A binder for this site on the PaaI family thioesterase from Kallipyga had to cover a surface made mostly of β-strands, where leucines lay among small polar side chains, an aspartate and several arginines. The chemical problem was to bury the greasy parts without leaving the polar groups short of partners.

Target sequence: MIPKYRSADEPSREKNDNSMEYASPFRELLGIKVDKKDDDLAVLSCIIGQSQLNGGGIAHGGVVMALADTAMGTCFSNREDNRSYVTLDINYRFLGRALPGDKVVATARALREGGRILTSTCRLTVNGRLIGSASGSFYLLSD

Starting design, a 72-residue minibinder: GIEEVKALVIALETRVLQLQGQIDIIEEDMAENPGQTEDRPTYIATVADLKRQLAATKKALKEAEAELARLQ

Computed backbone of the complex, before any changes:
Amino acid sequence: MIPKYRSADEPSREKNDNSMEYASPFRELLGIKVDKKDDDLAVLSCIIGQSQLNGGGIAHGGVVMALADTAMGTCFSNREDNRSYVTLDINYRFLGRALPGDKVVATARALREGGRILTSTCRLTVNGRLIGSASGSFYLLSD
Amino acid sequence: GIEEVKALVIALETRVLQLQGQIDIIEEDMAENPGQTEDRPTYIATVADLKRQLAATKKALKEAEAELARLQ
């Protein structure tokens, strides 16, 4: 259910930037930040805190997977407001560890943007050390 | 039918692209960072697995393309 927060005195656009309202609760929970966005590139990051650890005291695999999914879904050509992507598939390879305090940087690039099925890859690093590799496909919803 | 084979070709082409992209990420990292050795055994094992999947996917793609050609 989408919350309504616009008053009658807001001009024409039904909503402001939708990205912060819908994807934001989980992004906010994990502290995921968008560091850079170009036409076919997105760089996102998060810092591994105590709430992101697994039982072994390293970054939970789900955290780095969520960062990769978000980065890959973000890297396609920017669309103003109301564009949504649905993840069709993601394949993530765990290549190294992220420790408490580490900043994980996800660099995602578009591989194919034709049609409604979009494809991207993502590399994840800590201080330049490769800790993960991902690919994924996304479906572009029309509004 | 022919529409099912067309869809299969597209899906296999997409999978080839995805597998190659992940291989490229890891291999380029190894080439650019020869002094990083801690995780290299994992990189090598992962690339080998991805290449095996890529070879299998390319074989399936060739078979699907041949079937599509027969149906057209």
């Amino acid at each position: 259910m989408i919350p309504k927060y616009r008053s009658a005195d807001e001009p024409s656009r039904e909503k402001n930037d939708n990205s912060m309202e819908y994807a934001s609760p989980f992004r906010e929970l994990l502290g995921i930040k968008v560091d850079k966005k170009d036409d076919d590139l997105a760089v996102l990051s998060c810092i591994i805190g105590q709430s992101q650890l697994n039982g072994g005291g390293i970054a939970h695999g789900g955290v780095v997977m969520a960062l990769a999914d978000t980065a890959m879904g973000t890297c396609f050509s920017n669309r103003e407001d109301n564009r949504s992507y649905v993840t069709l598939d993601i394949n993530y390879r765990f290549l190294g560890r992220a420790l408490p305090g580490d900043k994980v940087v996800a660099t995602a690039r578009a591989l194919r943007e034709g049609g409604r099925i979009l494809t991207s890859t993502c590399r994840l690093t800590v201080n330049g050390r490769l800790i993960g590799s991902a690919s994924g496909s996304f479906y572009l919803l029309s509004d | 039918g022919i529409e099912e084979v067309k869809a299969l070709v597209i899906a296999l082409e997409t999978r080839v692209l995805q597998l190659q992209g992940q291989i490229d990420i890891i291999e380029e990292d190894m080439a650019e960072n020869p002094g990083q050795t801690e995780d290299r055994p994992t990189y090598i094992a992962t690339v080998a697995d991805l290449k095996r999947q890529l070879a299998a996917t390319k074989k399936a793609l060739k078979e699907a393309e041949a079937e599509l050609a027969r149906l057209q």

All the structures and binding effects described here came from computational prediction, not from experiments.

At the start, the binder's first helix lay across the strands, with Q18 and Q22 making hydrogen bonds and I25 and I26 providing nonpolar contact. A loop and the second helix reached the target's R93, L95 and R129.

## Step 1: positions 43 and 50

Changing Y to K at position 43 and L to M at position 50 left predicted affinity about the same, so the starting design remained the running best. Lysine still lay against target L95 and L130, although the tyrosine's hydrogen bond to the L130 backbone was gone. Methionine rested on target R93, as leucine had. Flexible carbon chains apparently could stand in for both residues.

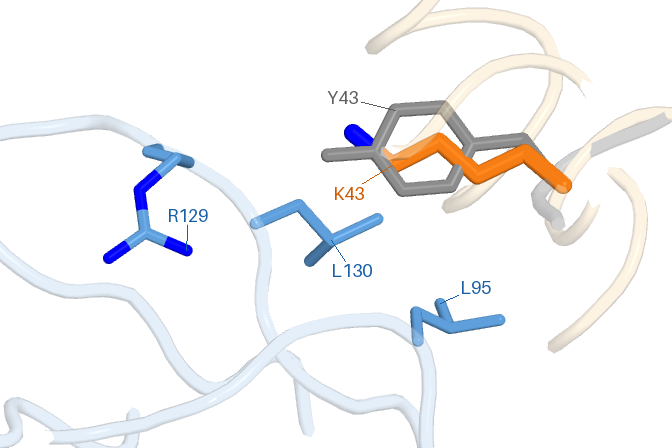
Y to K at position 43 near target L95, R129 and L130, with the old side chain gray, the new one orange and target residues blue. In every panel, a dashed line is a polar contact in that particular model; a bond that most other predictions lack is treated as absent in the text.

## Step 2: positions 17, 39, 43 and 50

With L to Q at position 17, D to E at 39, Y to F at 43 and L to Y at 50, the design ranked lower. Q17 only grazed target R112, where leucine had packed, and F43 lacked the hydroxyl that had bonded to the target's L130 backbone. E39 kept the salt bridge to target R129, while Y50 added hydrogen bonds to target N91 and R93. The losses may have outweighed those gains, but no single substitution could be blamed.

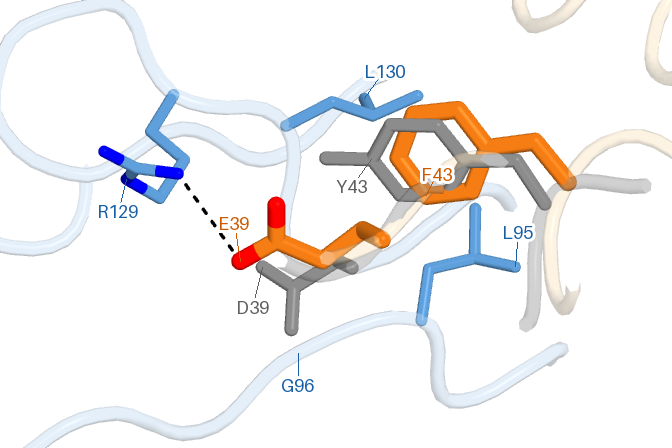
Y to F at position 43 and D to E at 39, with target L95, G96, R129 and L130.

## Step 3: positions 22, 39, 43 and 50

This step combined Q to P at position 22, D to E at 39, Y to R at 43 and L to I at 50, and predicted affinity fell. Glutamine 22 had hydrogen-bonded to target N91, S133, S135 and the A134 backbone. Proline hardly reached the surface, and it also tends to disrupt helices. E39 lost the salt bridge, R43 traded leucine packing for a bond to the target's L95 backbone, and I50 stayed on target R93.

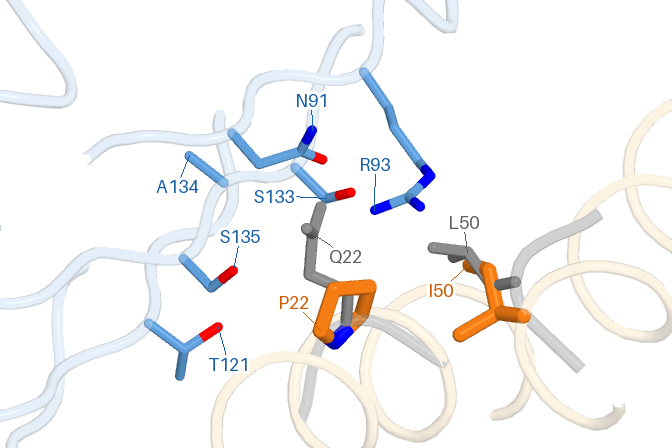
Q to P at position 22 and L to I at 50, with target N91, R93, S133 and S135.

## Step 4: positions 17 and 26

The pair L to F at position 17 and I to V at 26 underperformed in silico. Phenylalanine gave up the packing on target R112 and merely brushed L111. Valine, a carbon shorter than isoleucine, kept target L130 but no longer reached L95 or S133. Both changes thinned the packing, a plausible reason for the drop.

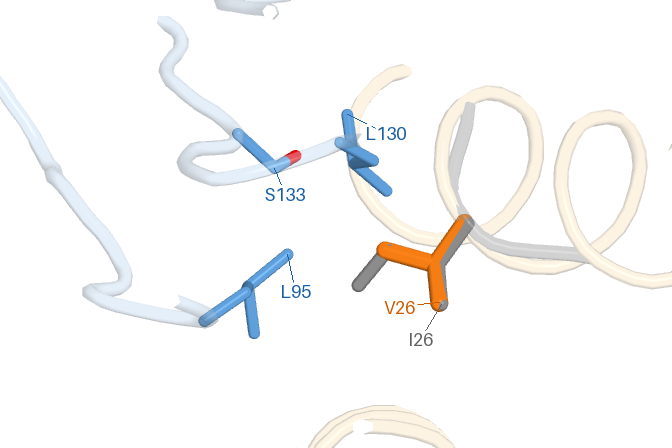
I to V at position 26, with target L95, L130 and S133.

## Step 5: position 22

On its own, Q to V at position 22 made predicted affinity fall steeply. The binder could not be placed reliably, leaving no new contacts to read. Valine is short, branches close to the backbone and suits helices poorly, so it probably could not cover the stretch from target N91 to S135 as glutamine had.

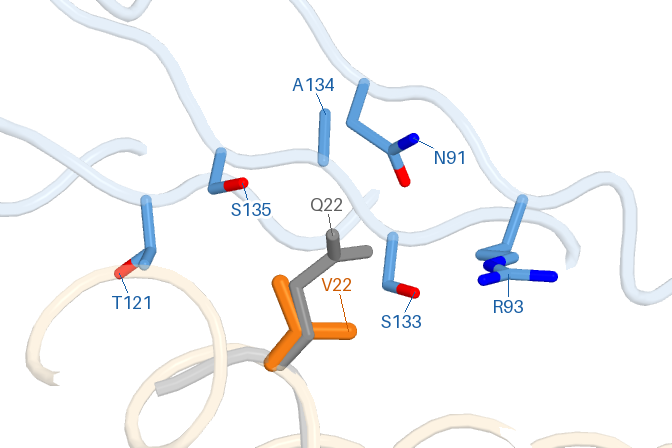
Q to V at position 22, with target N91, S133, A134 and S135.

## Step 6: position 25

The substitution I to F at position 25 ranked far lower. Isoleucine had nestled against target C122, R123 and L130, whereas the phenylalanine variant had no trustworthy binding geometry. A rigid ring may have been too bulky for that space.

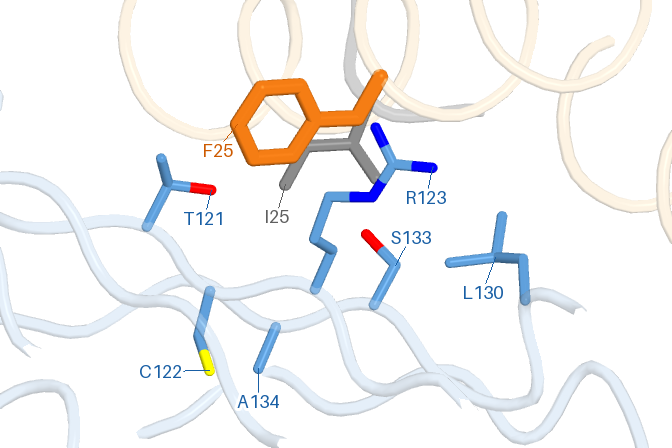
I to F at position 25, with target C122, R123 and L130.

## Step 7: positions 22 and 46

Predicted affinity was lower with Q to N at position 22 and T to K at 46. The shorter amide still bonded to target S133 and the A134 backbone but missed N91 and S135. K46 kept threonine's contact with target L95 and lost the one with R93, a residue of like charge. Either change could have contributed.

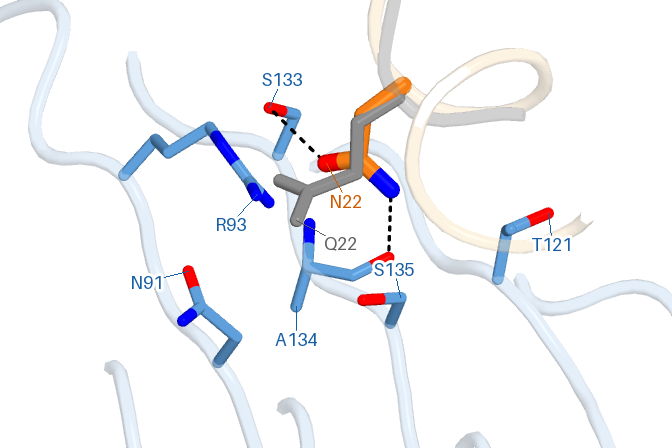
Q to N at position 22, with target N91, S133, A134 and S135.

## Step 8: positions 17, 18, 25 and 43

Together, L to E at position 17, Q to A at 18, I to V at 25 and Y to H at 43 underperformed by a wide margin in silico. Alanine gave up glutamine's hydrogen bonds to target D89 and S137, and valine lost target C122. H43 stayed on both target leucines, its backbone partner switching from L130 to L95. E17 gained a salt bridge to target R112, which apparently could not offset smaller side chains in the middle of the interface.

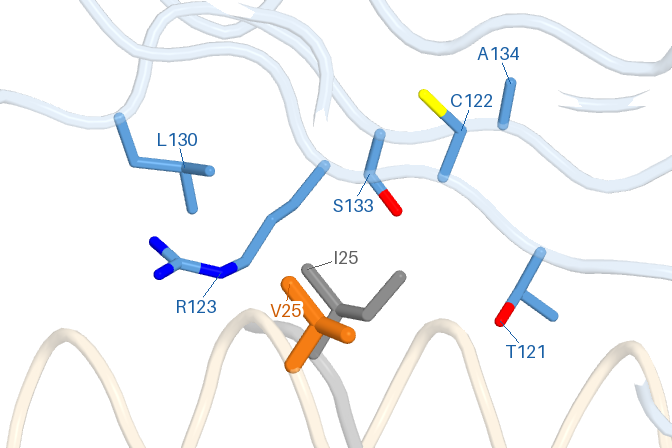
I to V at position 25, with target C122, R123 and L130.

## Step 9: position 22

Replacing Q with R at position 22 sent predicted affinity sharply down. Arginine had enough reach, lying on target N91, S133, A134 and S135 and bonding to S135. However, it brought a positive charge close to target R93, and repulsion was the likeliest explanation.

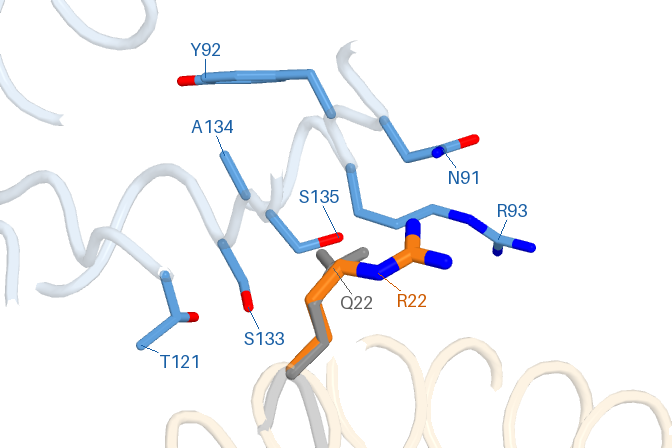
Q to R at position 22, with target N91, R93, S133 and S135.

## Step 10: positions 18 and 39

A variant with Q to E at position 18 and D to W at 39 ranked lower. Glutamate still packed on target T119 and S135, but it set a negative charge beside D89, where glutamine had offered a hydrogen bond. Tryptophan exchanged the salt bridge with target R129 for packing on L95 and G96. The charge clash was a reasonable suspect, though it was not tested alone.

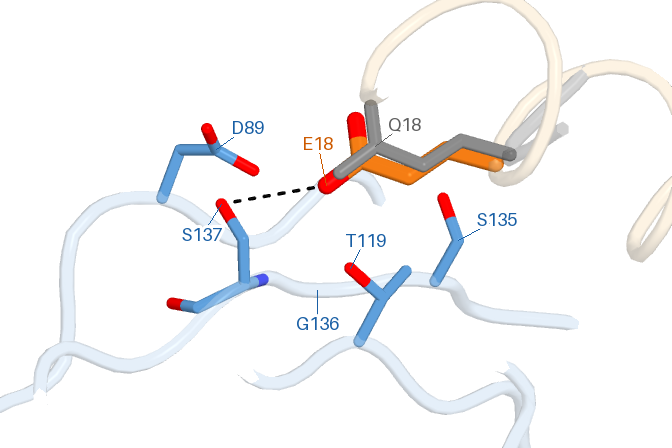
Q to E at position 18, with target D89, T119, S135 and S137.

## Step 11: positions 26 and 29

After I to E at position 26 and D to T at 29, predicted affinity was much lower. No dependable complex emerged. Both original residues had touched target L130, and I26 also lay on L95, so the cost may have come from pushing a carboxylate against leucines.

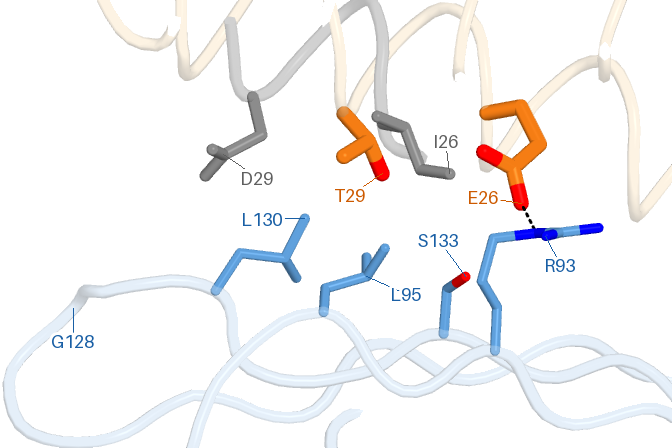
I to E at position 26 and D to T at 29, with target L95, L130 and S133.

## Step 12: position 36

With Q to D at position 36, the design outperformed the running best in silico and replaced it. In the binder's loop, glutamine had leaned on target R129, while aspartate made no lasting contact. Binder Q18 also lost its packing on target T119. The contacts did not explain the gain.

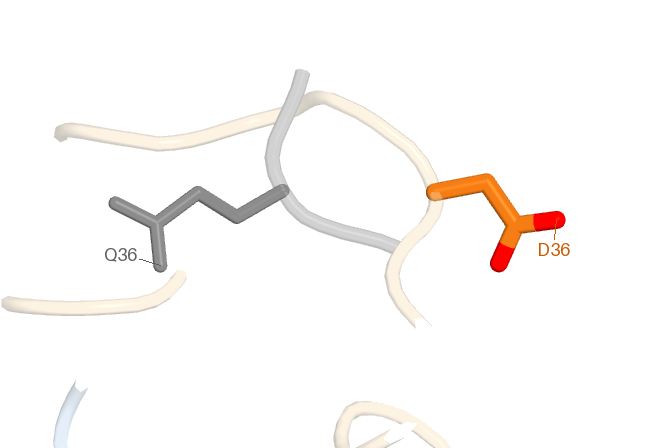
Q to D at position 36, with the old binder laid onto the new pose and no target residue close enough to draw.

## Step 13: positions 15 and 50

Changing R to L at position 15 and L to H at 50 lowered predicted affinity. Arginine had only skimmed target N91, and leucine made no regular contact. Histidine kept the packing on target R93 and added a hydrogen bond to it. Contacts around target S133 shifted too, but nothing clearly accounted for the decline.

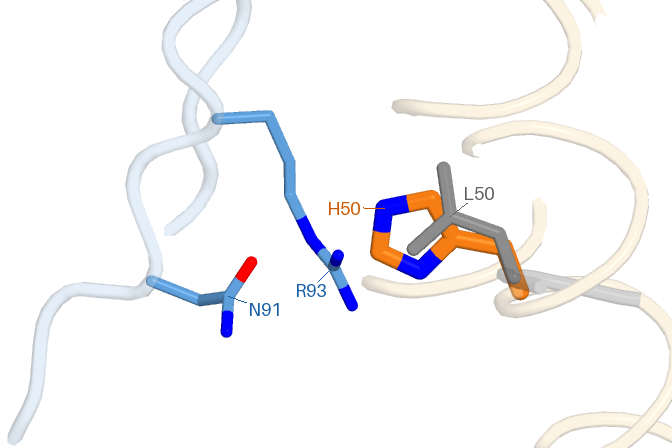
L to H at position 50, with target N91 and R93.

## Step 14: positions 14 and 22

The combination of T to N at position 14 and Q to M at 22 ranked higher and became the running best. N14 kept threonine's hydrogen bond to target R112 and added bonds to T119 and S137. Methionine gave up glutamine's side-chain hydrogen bonds but packed across target N91, R93, A134 and S135. Considering the other residues tried at 22, a long, flexible, uncharged side chain seemed to matter more than an amide, although N14 may have supplied the gain.

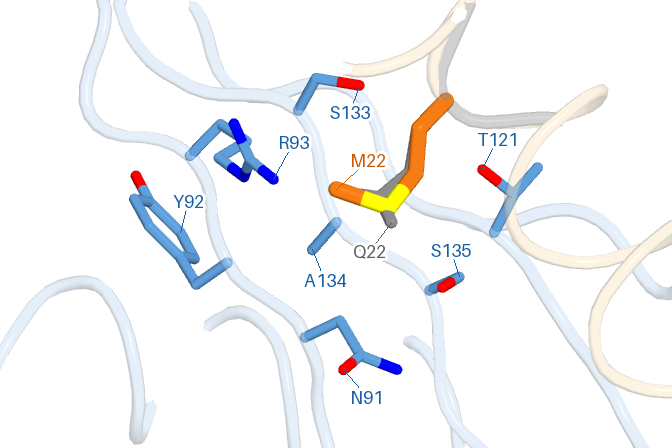
Q to M at position 22, with target N91, R93, A134 and S135.

## Step 15: position 18

The single substitution Q to V at position 18 ranked far below the running best. Valine touched only target S135, losing the hydrogen bonds to D89 and S137 and the packing on T119. This position appeared to need both reach and a hydrogen-bond donor.

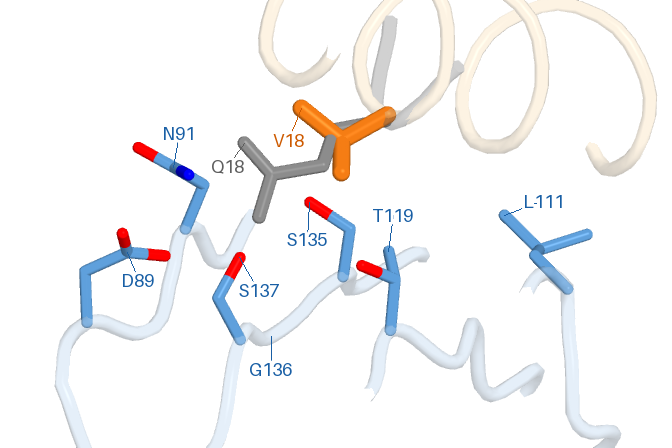
Q to V at position 18, with target D89, T119, S135 and S137.

## Step 16: positions 18, 39, 43 and 49

With Q to K at position 18, D to Y at 39, Y to K at 43 and D to E at 49, predicted affinity rose, and all four were kept. K18 turned the hydrogen bond with target D89 into a salt bridge while still bonding to S137. Y39 left target R129 to lie along L95, G96 and R97, hydrogen-bonding to R97. K43 retained only target L95, and E49 preserved the salt bridge to target R93.

Elsewhere, binder E13 and E38 formed salt bridges with target R112 and R97 respectively, while N14 lost its bonds to target T119 and S137. Better charge pairing plausibly helped, but the credit could not be divided.

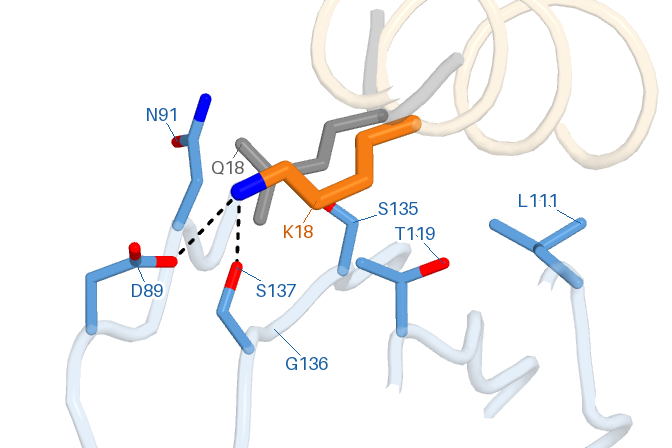
Q to K at position 18, with target D89, T119, S135 and S137.

## The resulting design

The best design overall carried the substitutions from steps 12, 14 and 16. It ranked far higher than the start, with a confidently predicted interface.

Final sequence: GIEEVKALVIALENRVLKLQGMIDIIEEDMAENPGDTEYRPTKIATVAELKRQLAATKKALKEAEAELARLQ

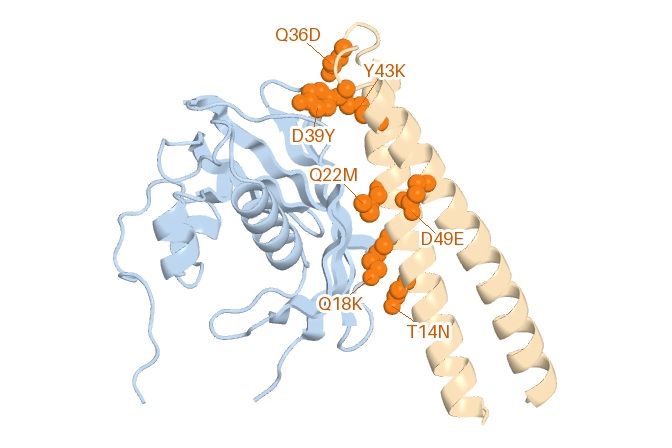
The final complex, with the target pale blue, the binder pale orange and side chains that differ from the start as orange spheres.

For this target, the predictions favored an interface carried by binder positions 18, 22, 25 and 26. Position 18 needed a long hydrogen-bond donor, lysine or glutamine, facing target D89. Position 22 needed a long, neutral side chain, methionine or glutamine, near target A134 and S135. Isoleucine suited both 25 and 26, against the patch around target L95, C122 and L130. At the edges, the best design paired glutamates with target R93, R97 and R112 and laid Y39 along the L95–R97 loop, while position 43 accepted tyrosine or lysine.

The predictions disfavored short side chains at 18 or 22 and an aromatic ring at 25. They also argued against positive charge at 22 and, less directly, against negative charge at 18 or 26 and trimming either isoleucine to valine.